# A nanobody meets a response regulator receiver protein

The starting design is a 126-residue nanobody modelled against a response regulator receiver protein from Sediminispirochaeta. Its CDR3 pairs with a target strand, while CDR1 and CDR2 reach the neighboring helix. All structures and binding effects described here come from computation, not measurement.

Target sequence: MLKVFFVDDDTSILNSFRRLLQYYRKQFDFSFFNNGNDAVASDIVPDVLITDAMMPGLSGMDLISLLKERIPGLITIILSGEVGASFPDELGIDYFLEKPCDVEDIIDILEKYEA

Starting nanobody: QVQLQESGGGLVQAGGSLRLSCAASERSISNFSMGWFRQGPGKEREFAAAIRAIRDSTYYADSVKGRFTISRDNDKNTVYLQMNSLKPDDTAVYYCAATRQISVSSLYSPSNYKYWGQGTQVTVSS

Computed backbone of the complex, before any changes:
């Protein structure tokens, strides 16, 4: 079962996704964090990171950099309200999704990596 | 850092067919949405076709629907555009492009694609 981190400092967005993704908890193991520091501190080793780009404290870019250093195979997805946001290629971001996004697009990505 | 190189362009008579190839290097395209854009003489660059990074869902401009087919072969790191029933109005430089965007609305605009090939000329004679 894929372990998926979902990180967004906007609590209403986080709670909305928690509710929408509950129907997929038998298929994927979701962990929700409202900040990057708690995601970094978790004892869980994620297979997939879904993070907002812009967060106070650890940004989405900082979070990706820290977690990929420890987890080289980590699949990374940026959720952004900013179309065409520029990120360094060396960060190795796998997918960009615009907010608001269809939950089915997230599920379609996750299913690509299901064993 | 995806490098894209188009090939397969050329001169063809109206009603004919061509297959364009877009070979990618430096990085796998399996996680990219890929697009074909074209620029005819005196015209702006316009969307022709796209294939999403997930599910390989395909999208086409109205002007090419039913005649063009986009596909990809991740093992060869290559995207194709099969062009059938070609018309003189299809004459253009065809560009391959790549983006990590998977939102469908993002696939139609050139501004959402980060990596571009140099283009290949397709000329359809009457």
């Amino acid at each position: 079962m894929l372990k998926v981190f979902f990180v967004d400092d906007d609590t209403s967005i986080l709670n909305s996704f928690r509710r929408l993704l509950q129907y997929y908890r038998k298929q994927f193991d979701f962990s929700f964090f409202n900040n990057g520091n708690d995601a970094v501190a978790s004892d869980i080793v994620p297979d997939v990171l879904i993070t907002d780009a812009m967060m106070p404290g650890l940004s989405g870019m900082d979070l990706i950099s820290l977690l990929k250093e420890r987890i080289p195979g980590l699949i990374t997805i940026i959720l952004s309200g900013e179309v065409g946001a520029s990120f360094p290629d060396e960060l190795g971001i796998d997918y960009f999704l615009e907010k608001p996004c269809d939950v089915e697009d997230i599920i379609d990505i996750l299913e690509k990596y299901e064993a | 850092q995806v490098q894209l190189q188009e090939s397969g362009g050329g001169l063809v008579q109206a009603g004919g067919s061509l297959r364009l190839s877009c070979a990618a290097s430096e990085r796998s395209i399996s996680n990219f949405s890929m697009g074909w854009f074209r620029q005819g003489p005196g015209k702006e660059r316009e969307f022709a076709a796209a294939i999403r990074a997930i599910r390989d869902s395909t999208y086409y401009a109205d002007s090419v629907k039913g005649r063009f087919t986009i596909s990809r072969d991740n093992d060869k790191n290559t995207v194709y555009l099969q062009m059938n029933s070609l018309k003189p109005d299809d004459t253009a430089v065809y560009y391959c492009a790549a983006t990590r965007q998977i939102s469908v609305s993002s696939l139609y605009s050139p501004s959402n694609y980060k990596y571009w090939g140099q283009g290949t000329q397709v000329t359809v004679s009457s």

Numbering runs sequentially along each chain, without an antibody scheme. Binder R100 and I102 form backbone hydrogen bonds with target F96. Binder R52 and R55 face the helix's acidic D105, D108 and E111, while binder K114 and Y115 meet target loop residue D89.

## Around the helix and strand

Problem: What does N31W/R52K/Q101R/K114Y do to the starting design?

Solution: This candidate underperforms badly in silico. Originally, N31 hydrogen-bonds to target D94, Y95 and Y113, while R52 and K114 form salt bridges with target D105 and D89. The mutant cannot be placed reliably, so its contacts are unknown and no single mutation takes the blame. The starting design remains the reference, the design to beat.

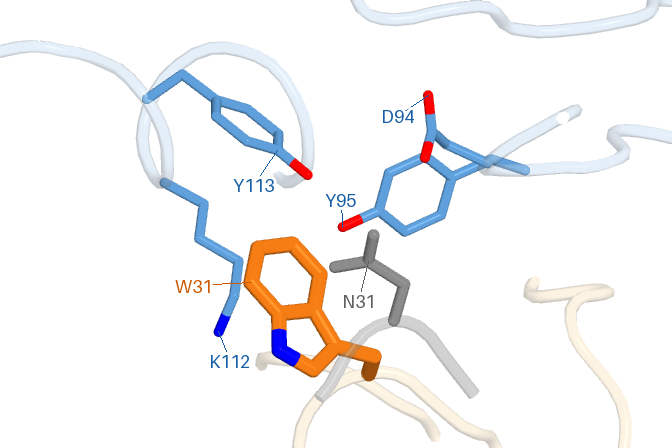
N31W near target D94, Y95, K112 and Y113, with the old side chain gray, the new one orange and target residues blue. Dashes in these pictures mark polar contacts in a single prediction; a bond that most other predictions lack is treated as absent in the text.

Problem: How does I54V in CDR2 fare?

Solution: It is computed to be favorable and becomes the reference. Valine rests against target D108 and I109 just as isoleucine does, and binder R52 gains a salt bridge to D108. The smaller side chain may give that arginine room to settle.

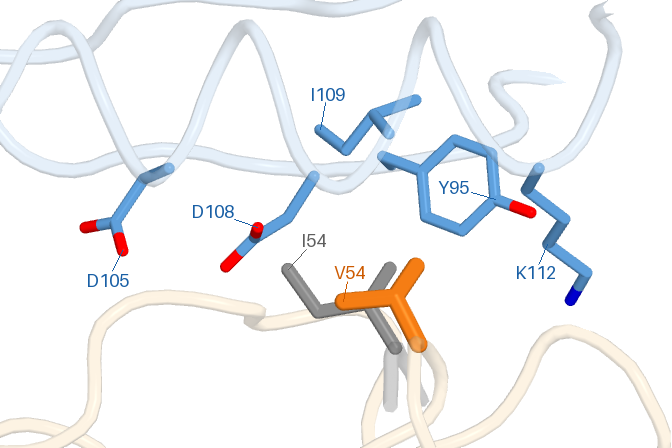
I54V beside target D105, D108 and I109.

Problem: What follows from Q101Y/S109R in CDR3?

Solution: The pair outperforms the reference by a wide margin in silico, and both mutations carry forward. Y101 keeps glutamine's contact with target F96, adds packing against E98 and hydrogen-bonds to the A85 backbone. R109 forms a salt bridge with target E98, where serine had no lasting partner. Binder S103 shifts its hydrogen bond from target E98 to D105. Aromatic packing and charge pairing plausibly both help, but their contributions cannot be separated.

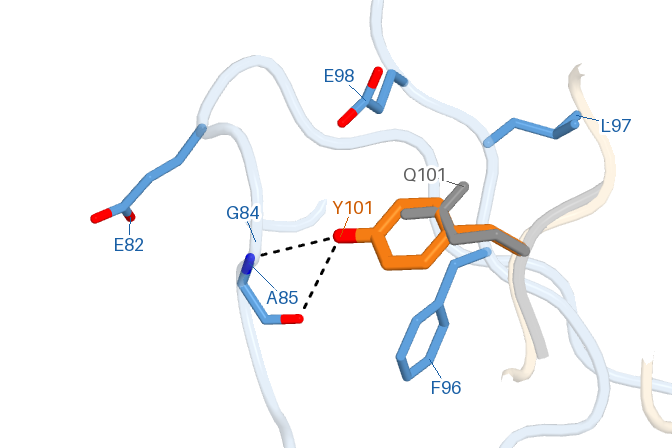
Q101Y among target A85, F96 and E98.

## CDR3 along the target strand

Problem: How does R100K/S103I compare?

Solution: It is computed to be strongly unfavorable. K100 preserves arginine's hydrogen bonds to the backbones of target I93 and F96. I103 trades serine's hydrogen bond with target D105 for packing against L97, E98, C101 and D105, and binder R52 loses its D105 salt bridge. Crowding an acid with a nonpolar group may be costly, though neither mutation is tested alone.

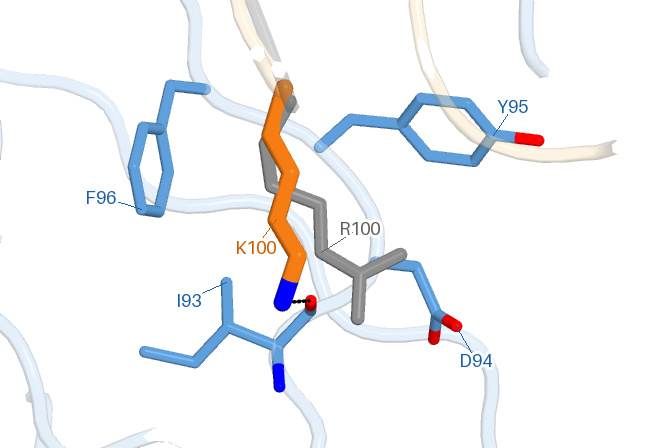
R100K alongside target I93, D94, Y95 and F96.

Problem: What about R100N alone?

Solution: The candidate underperforms in silico. Backbone pairing with target F96 survives, but the shorter asparagine bonds to the backbone of D94 instead of I93 and no longer packs against D94. Binder A53 also loses contact with target Y95. Length, positive charge or both appear useful here.

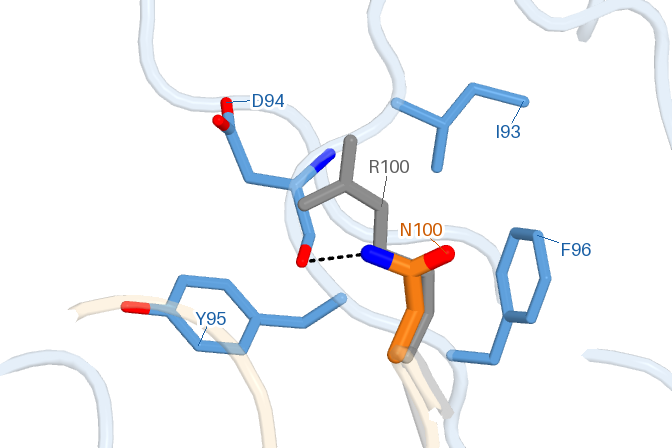
R100N with target I93, D94, Y95 and F96.

Problem: Where does R100K/I102V/S106A/N112S land?

Solution: It outperforms the reference in silico, and all four mutations are kept. K100 retains the bonds to target I93 and F96. V102 still sits against target Y95, L97 and I109 but, unlike isoleucine, does not touch D105. A106 and S112 give up hydrogen bonds to target E98 and G84, respectively, while binder S103 and S105 gain bonds to E98.

These exchanges reveal no single cause. Lysine's presence here does suggest that S103I was the liability in R100K/S103I.

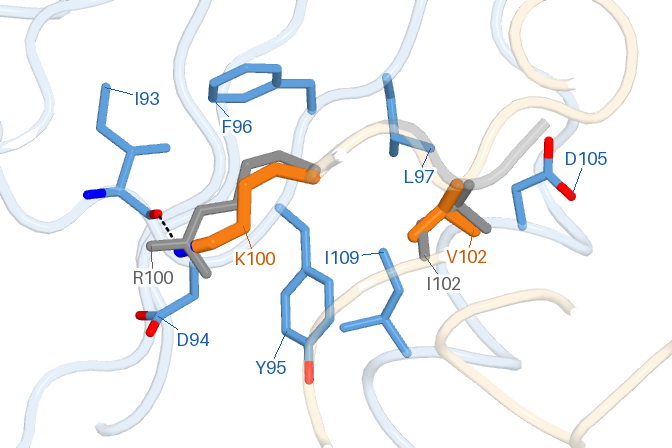
I102V and R100K against target I93, Y95, F96, L97 and I109.

Problem: What happens with V54I/K100R/Y101F/V102I?

Solution: The computed effect is highly unfavorable. Three mutations restore starting residues with largely unchanged contacts, although R100 lacks lysine's packing against target D94. F101 still touches target F96 and E98 but, without tyrosine's hydroxyl, loses the A85 hydrogen bond. That loss may contribute, as may undoing the earlier I54V gain.

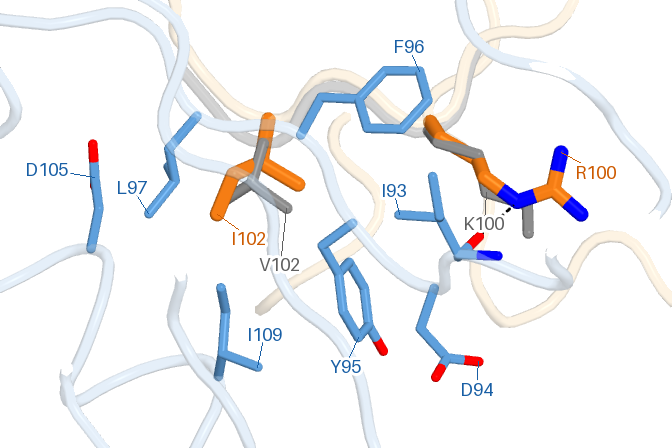
K100R and V102I near target D94, Y95, F96, L97 and I109.

## CDR1 and CDR2 at the helix

Problem: What is the effect of N31P?

Solution: Proline is computed to be unfavorable. In the reference, N31 hydrogen-bonds to target Y95, K112 and Y113, whereas P31 only grazes the site. Proline has neither a polar side chain nor a backbone NH, so the missing bonds are a likely explanation.

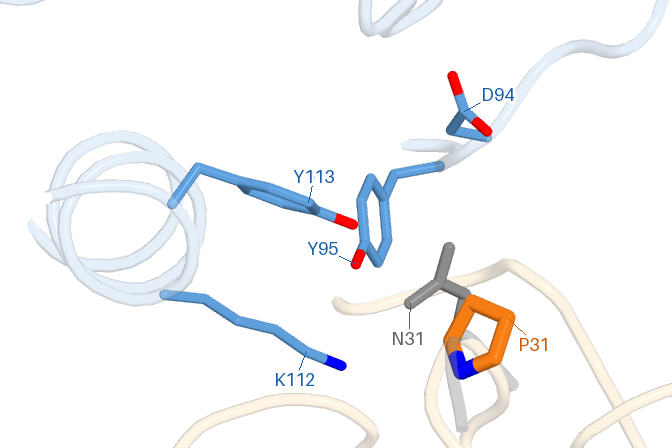
N31P facing target D94, Y95, K112 and Y113.

Problem: How does the design respond to R52Y?

Solution: It underperforms sharply in silico. Arginine's salt bridges to target D105 and D108 give way to a tyrosine hydrogen bond with D105. Binder R55 also loses its salt bridge to target E111. A neutral ring seems a poor substitute for a flexible cation on this acidic surface.

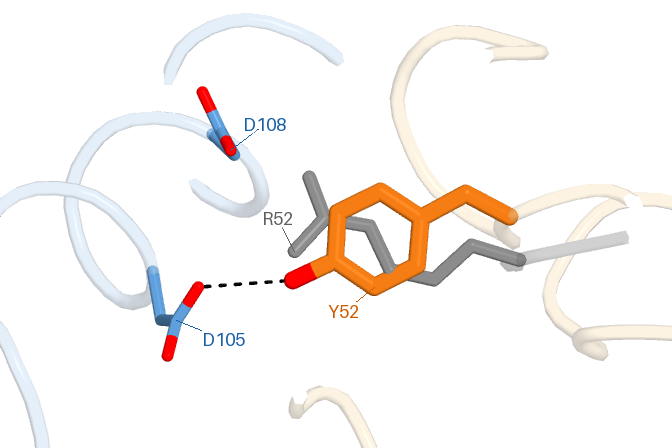
R52Y opposite target D105 and D108.

## Where strand, helix and loop meet

Problem: What comes of A53D/K100Y/S105K/S111T?

Solution: This combination is computed to be very unfavorable, and no dependable binding geometry emerges. In the reference, A53 nestles against target Y95, K100 bonds to target I93 and S105 to target E98, while S111 hardly participates. Aspartate near an acidic helix or a rigid ring at binder position 100 could disrupt the fit, but this is conjecture.

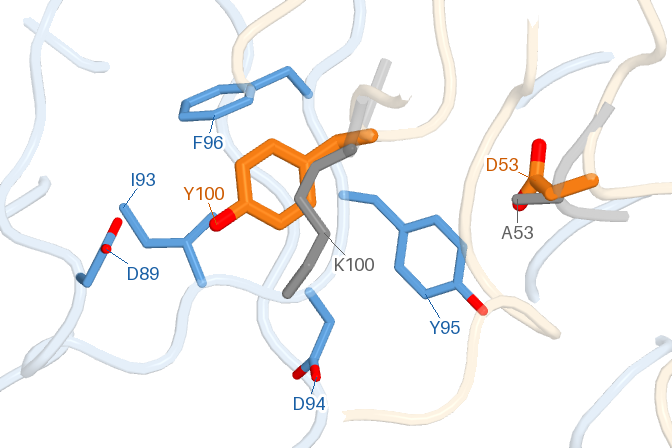
K100Y and A53D with target I93, D94, Y95 and F96.

Problem: How does N31H/Y101I/V102Y/R109L perform?

Solution: In silico, it greatly underperforms the reference. H31 still bonds to target Y113, and Y102 reaches target D108 but leaves Y95. I101 loses the bond to target A85 and only brushes F96, while L109 gives up arginine's contacts with target V83 and E98. The new interactions apparently cannot offset these losses.

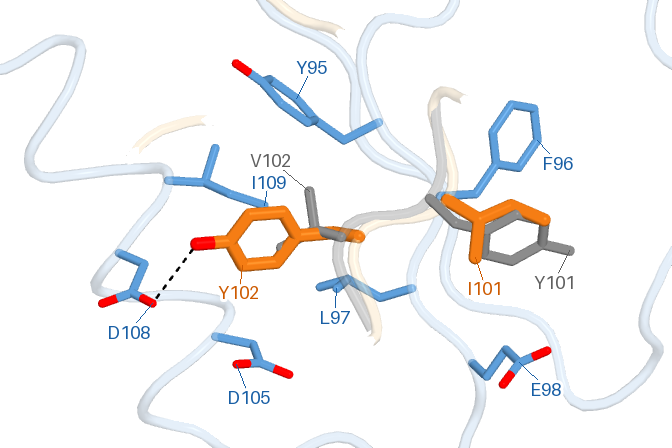
V102Y and Y101I amid target Y95, F96, L97, E98 and D108.

Problem: What does A53L/R109K change?

Solution: The pair is computed to be markedly unfavorable. Leucine loses alanine's packing against target Y95 and its backbone bond to K112, and binder N31 loses its bonds to both. K109 keeps the salt bridge to target E98 but not the V83 contact. Leucine may be too bulky for its site, though the lysine could share responsibility.

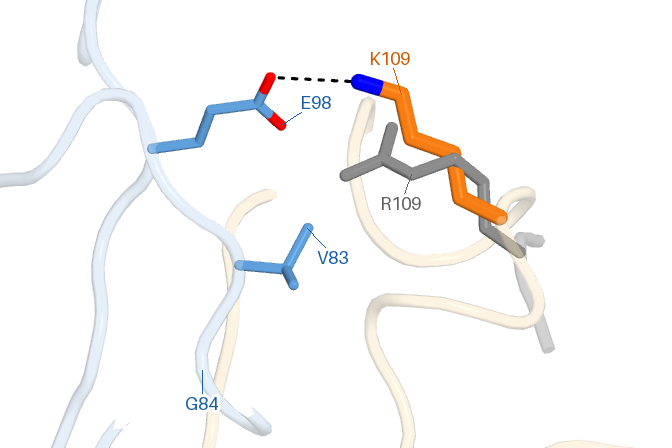
R109K near target V83, G84 and E98.

Problem: How does K100R/Y101L/S105R/A106L measure up?

Solution: It underperforms heavily in silico. R100 adds a salt bridge to target D89, R105 replaces serine's hydrogen bond to target E98 with a salt bridge, and L106 adds packing against target V83 and E98. However, L101 loses the bond to target A85, and binder R109 loses its E98 bridge, perhaps displaced by R105. New contacts need not mean better predicted binding.

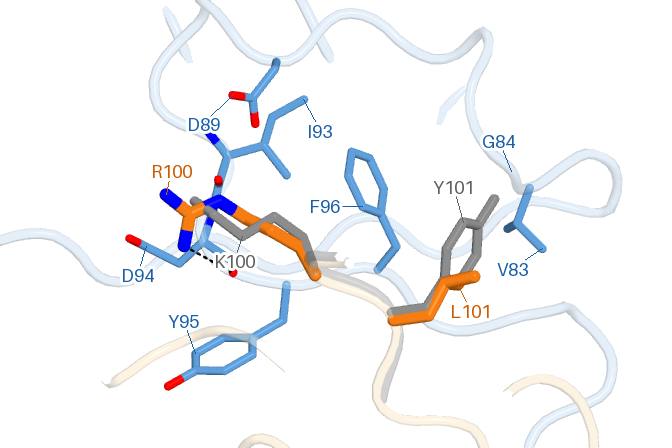
K100R and Y101L beside target V83, D89, D94 and F96.

Problem: What results from R55Q/V102F/R109N/Y115P?

Solution: The candidate is computed to be strongly unfavorable and has no trustworthy placement. It removes the arginines that pair with target D108, E111 and E98, plus the tyrosine that bonds to target D89. Phenylalanine may also crowd valine's site, but the causes cannot be untangled.

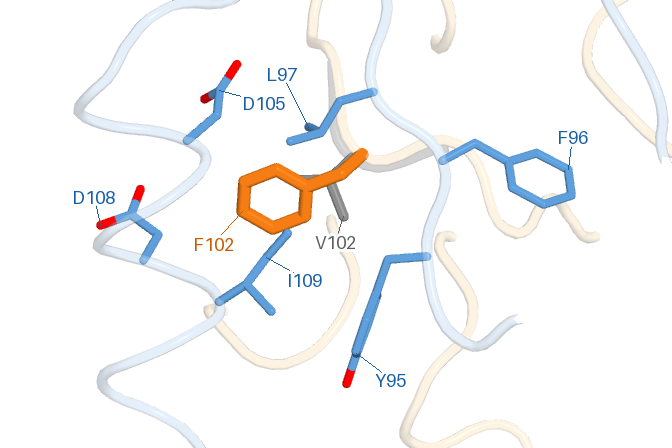
V102F laid onto the reference pose, near target Y95, L97 and I109.

Problem: How does S30M/R52E/R55V/Y101N turn out?

Solution: It underperforms severely in silico, and its position on the target is uncertain. R52E and R55V remove the positive charges facing target D105, D108 and E111, and glutamate probably adds repulsion. Y101N removes the ring lying against target F96. S30 bonds to target K112 through its backbone, so methionine's effect is unclear.

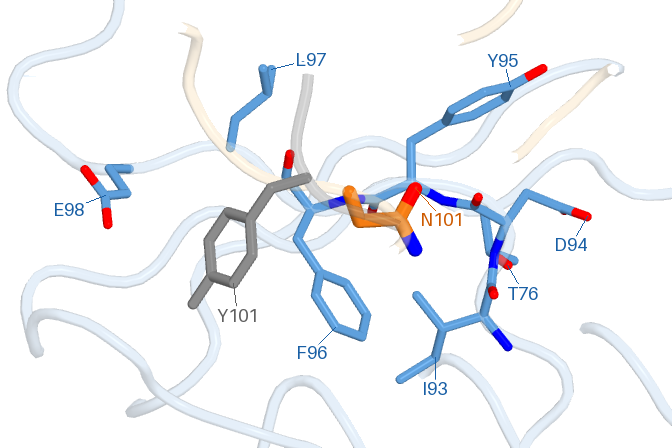
Y101N laid onto the reference pose, near target F96, L97 and E98.

## What this target wants

The best design carries I54V/R100K/Q101Y/I102V/S106A/S109R/N112S. It far outperforms the starting nanobody in silico, with a confidently predicted interface.

Final sequence: QVQLQESGGGLVQAGGSLRLSCAASERSISNFSMGWFRQGPGKEREFAAAIRAVRDSTYYADSVKGRFTISRDNDKNTVYLQMNSLKPDDTAVYYCAATKYVSVSALYRPSSYKYWGQGTQVTVSS

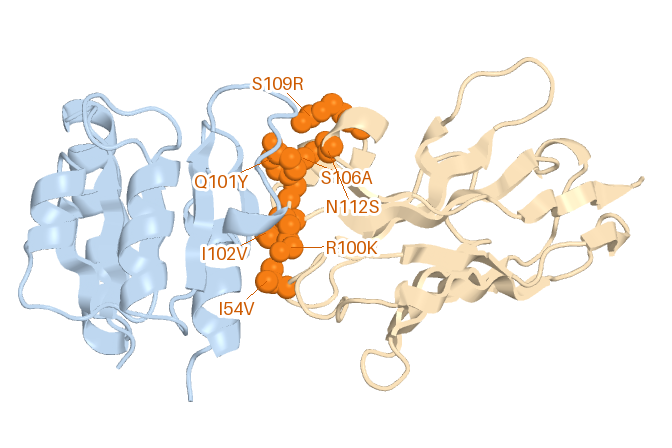
The final complex, with the target pale blue, the binder pale orange and side chains that differ from the start as orange spheres.

The predictions favor a CDR3 whose backbone pairs with target F96. The best combination places a long, positive side chain at binder position 100, tyrosine at 101 for both packing and a hydrogen bond, and compact valine at 102 against target Y95, L97 and I109. Small, polar S103 and S105 join R109 around target E98, while K114 and Y115 hold target D89.

At the helix, the predictions favor arginines at binder positions 52 and 55 facing the acids, with the more direct evidence for R52. They also favor small side chains at 53 and 54 and a hydrogen-bonding asparagine at 31.

Single mutations argue against proline at 31, tyrosine at 52 and asparagine at 100. Combined mutations suggest, less firmly, avoiding bulk at 53, 102 and 103, acidic residues in CDR2, and the replacement of Y101 or R109.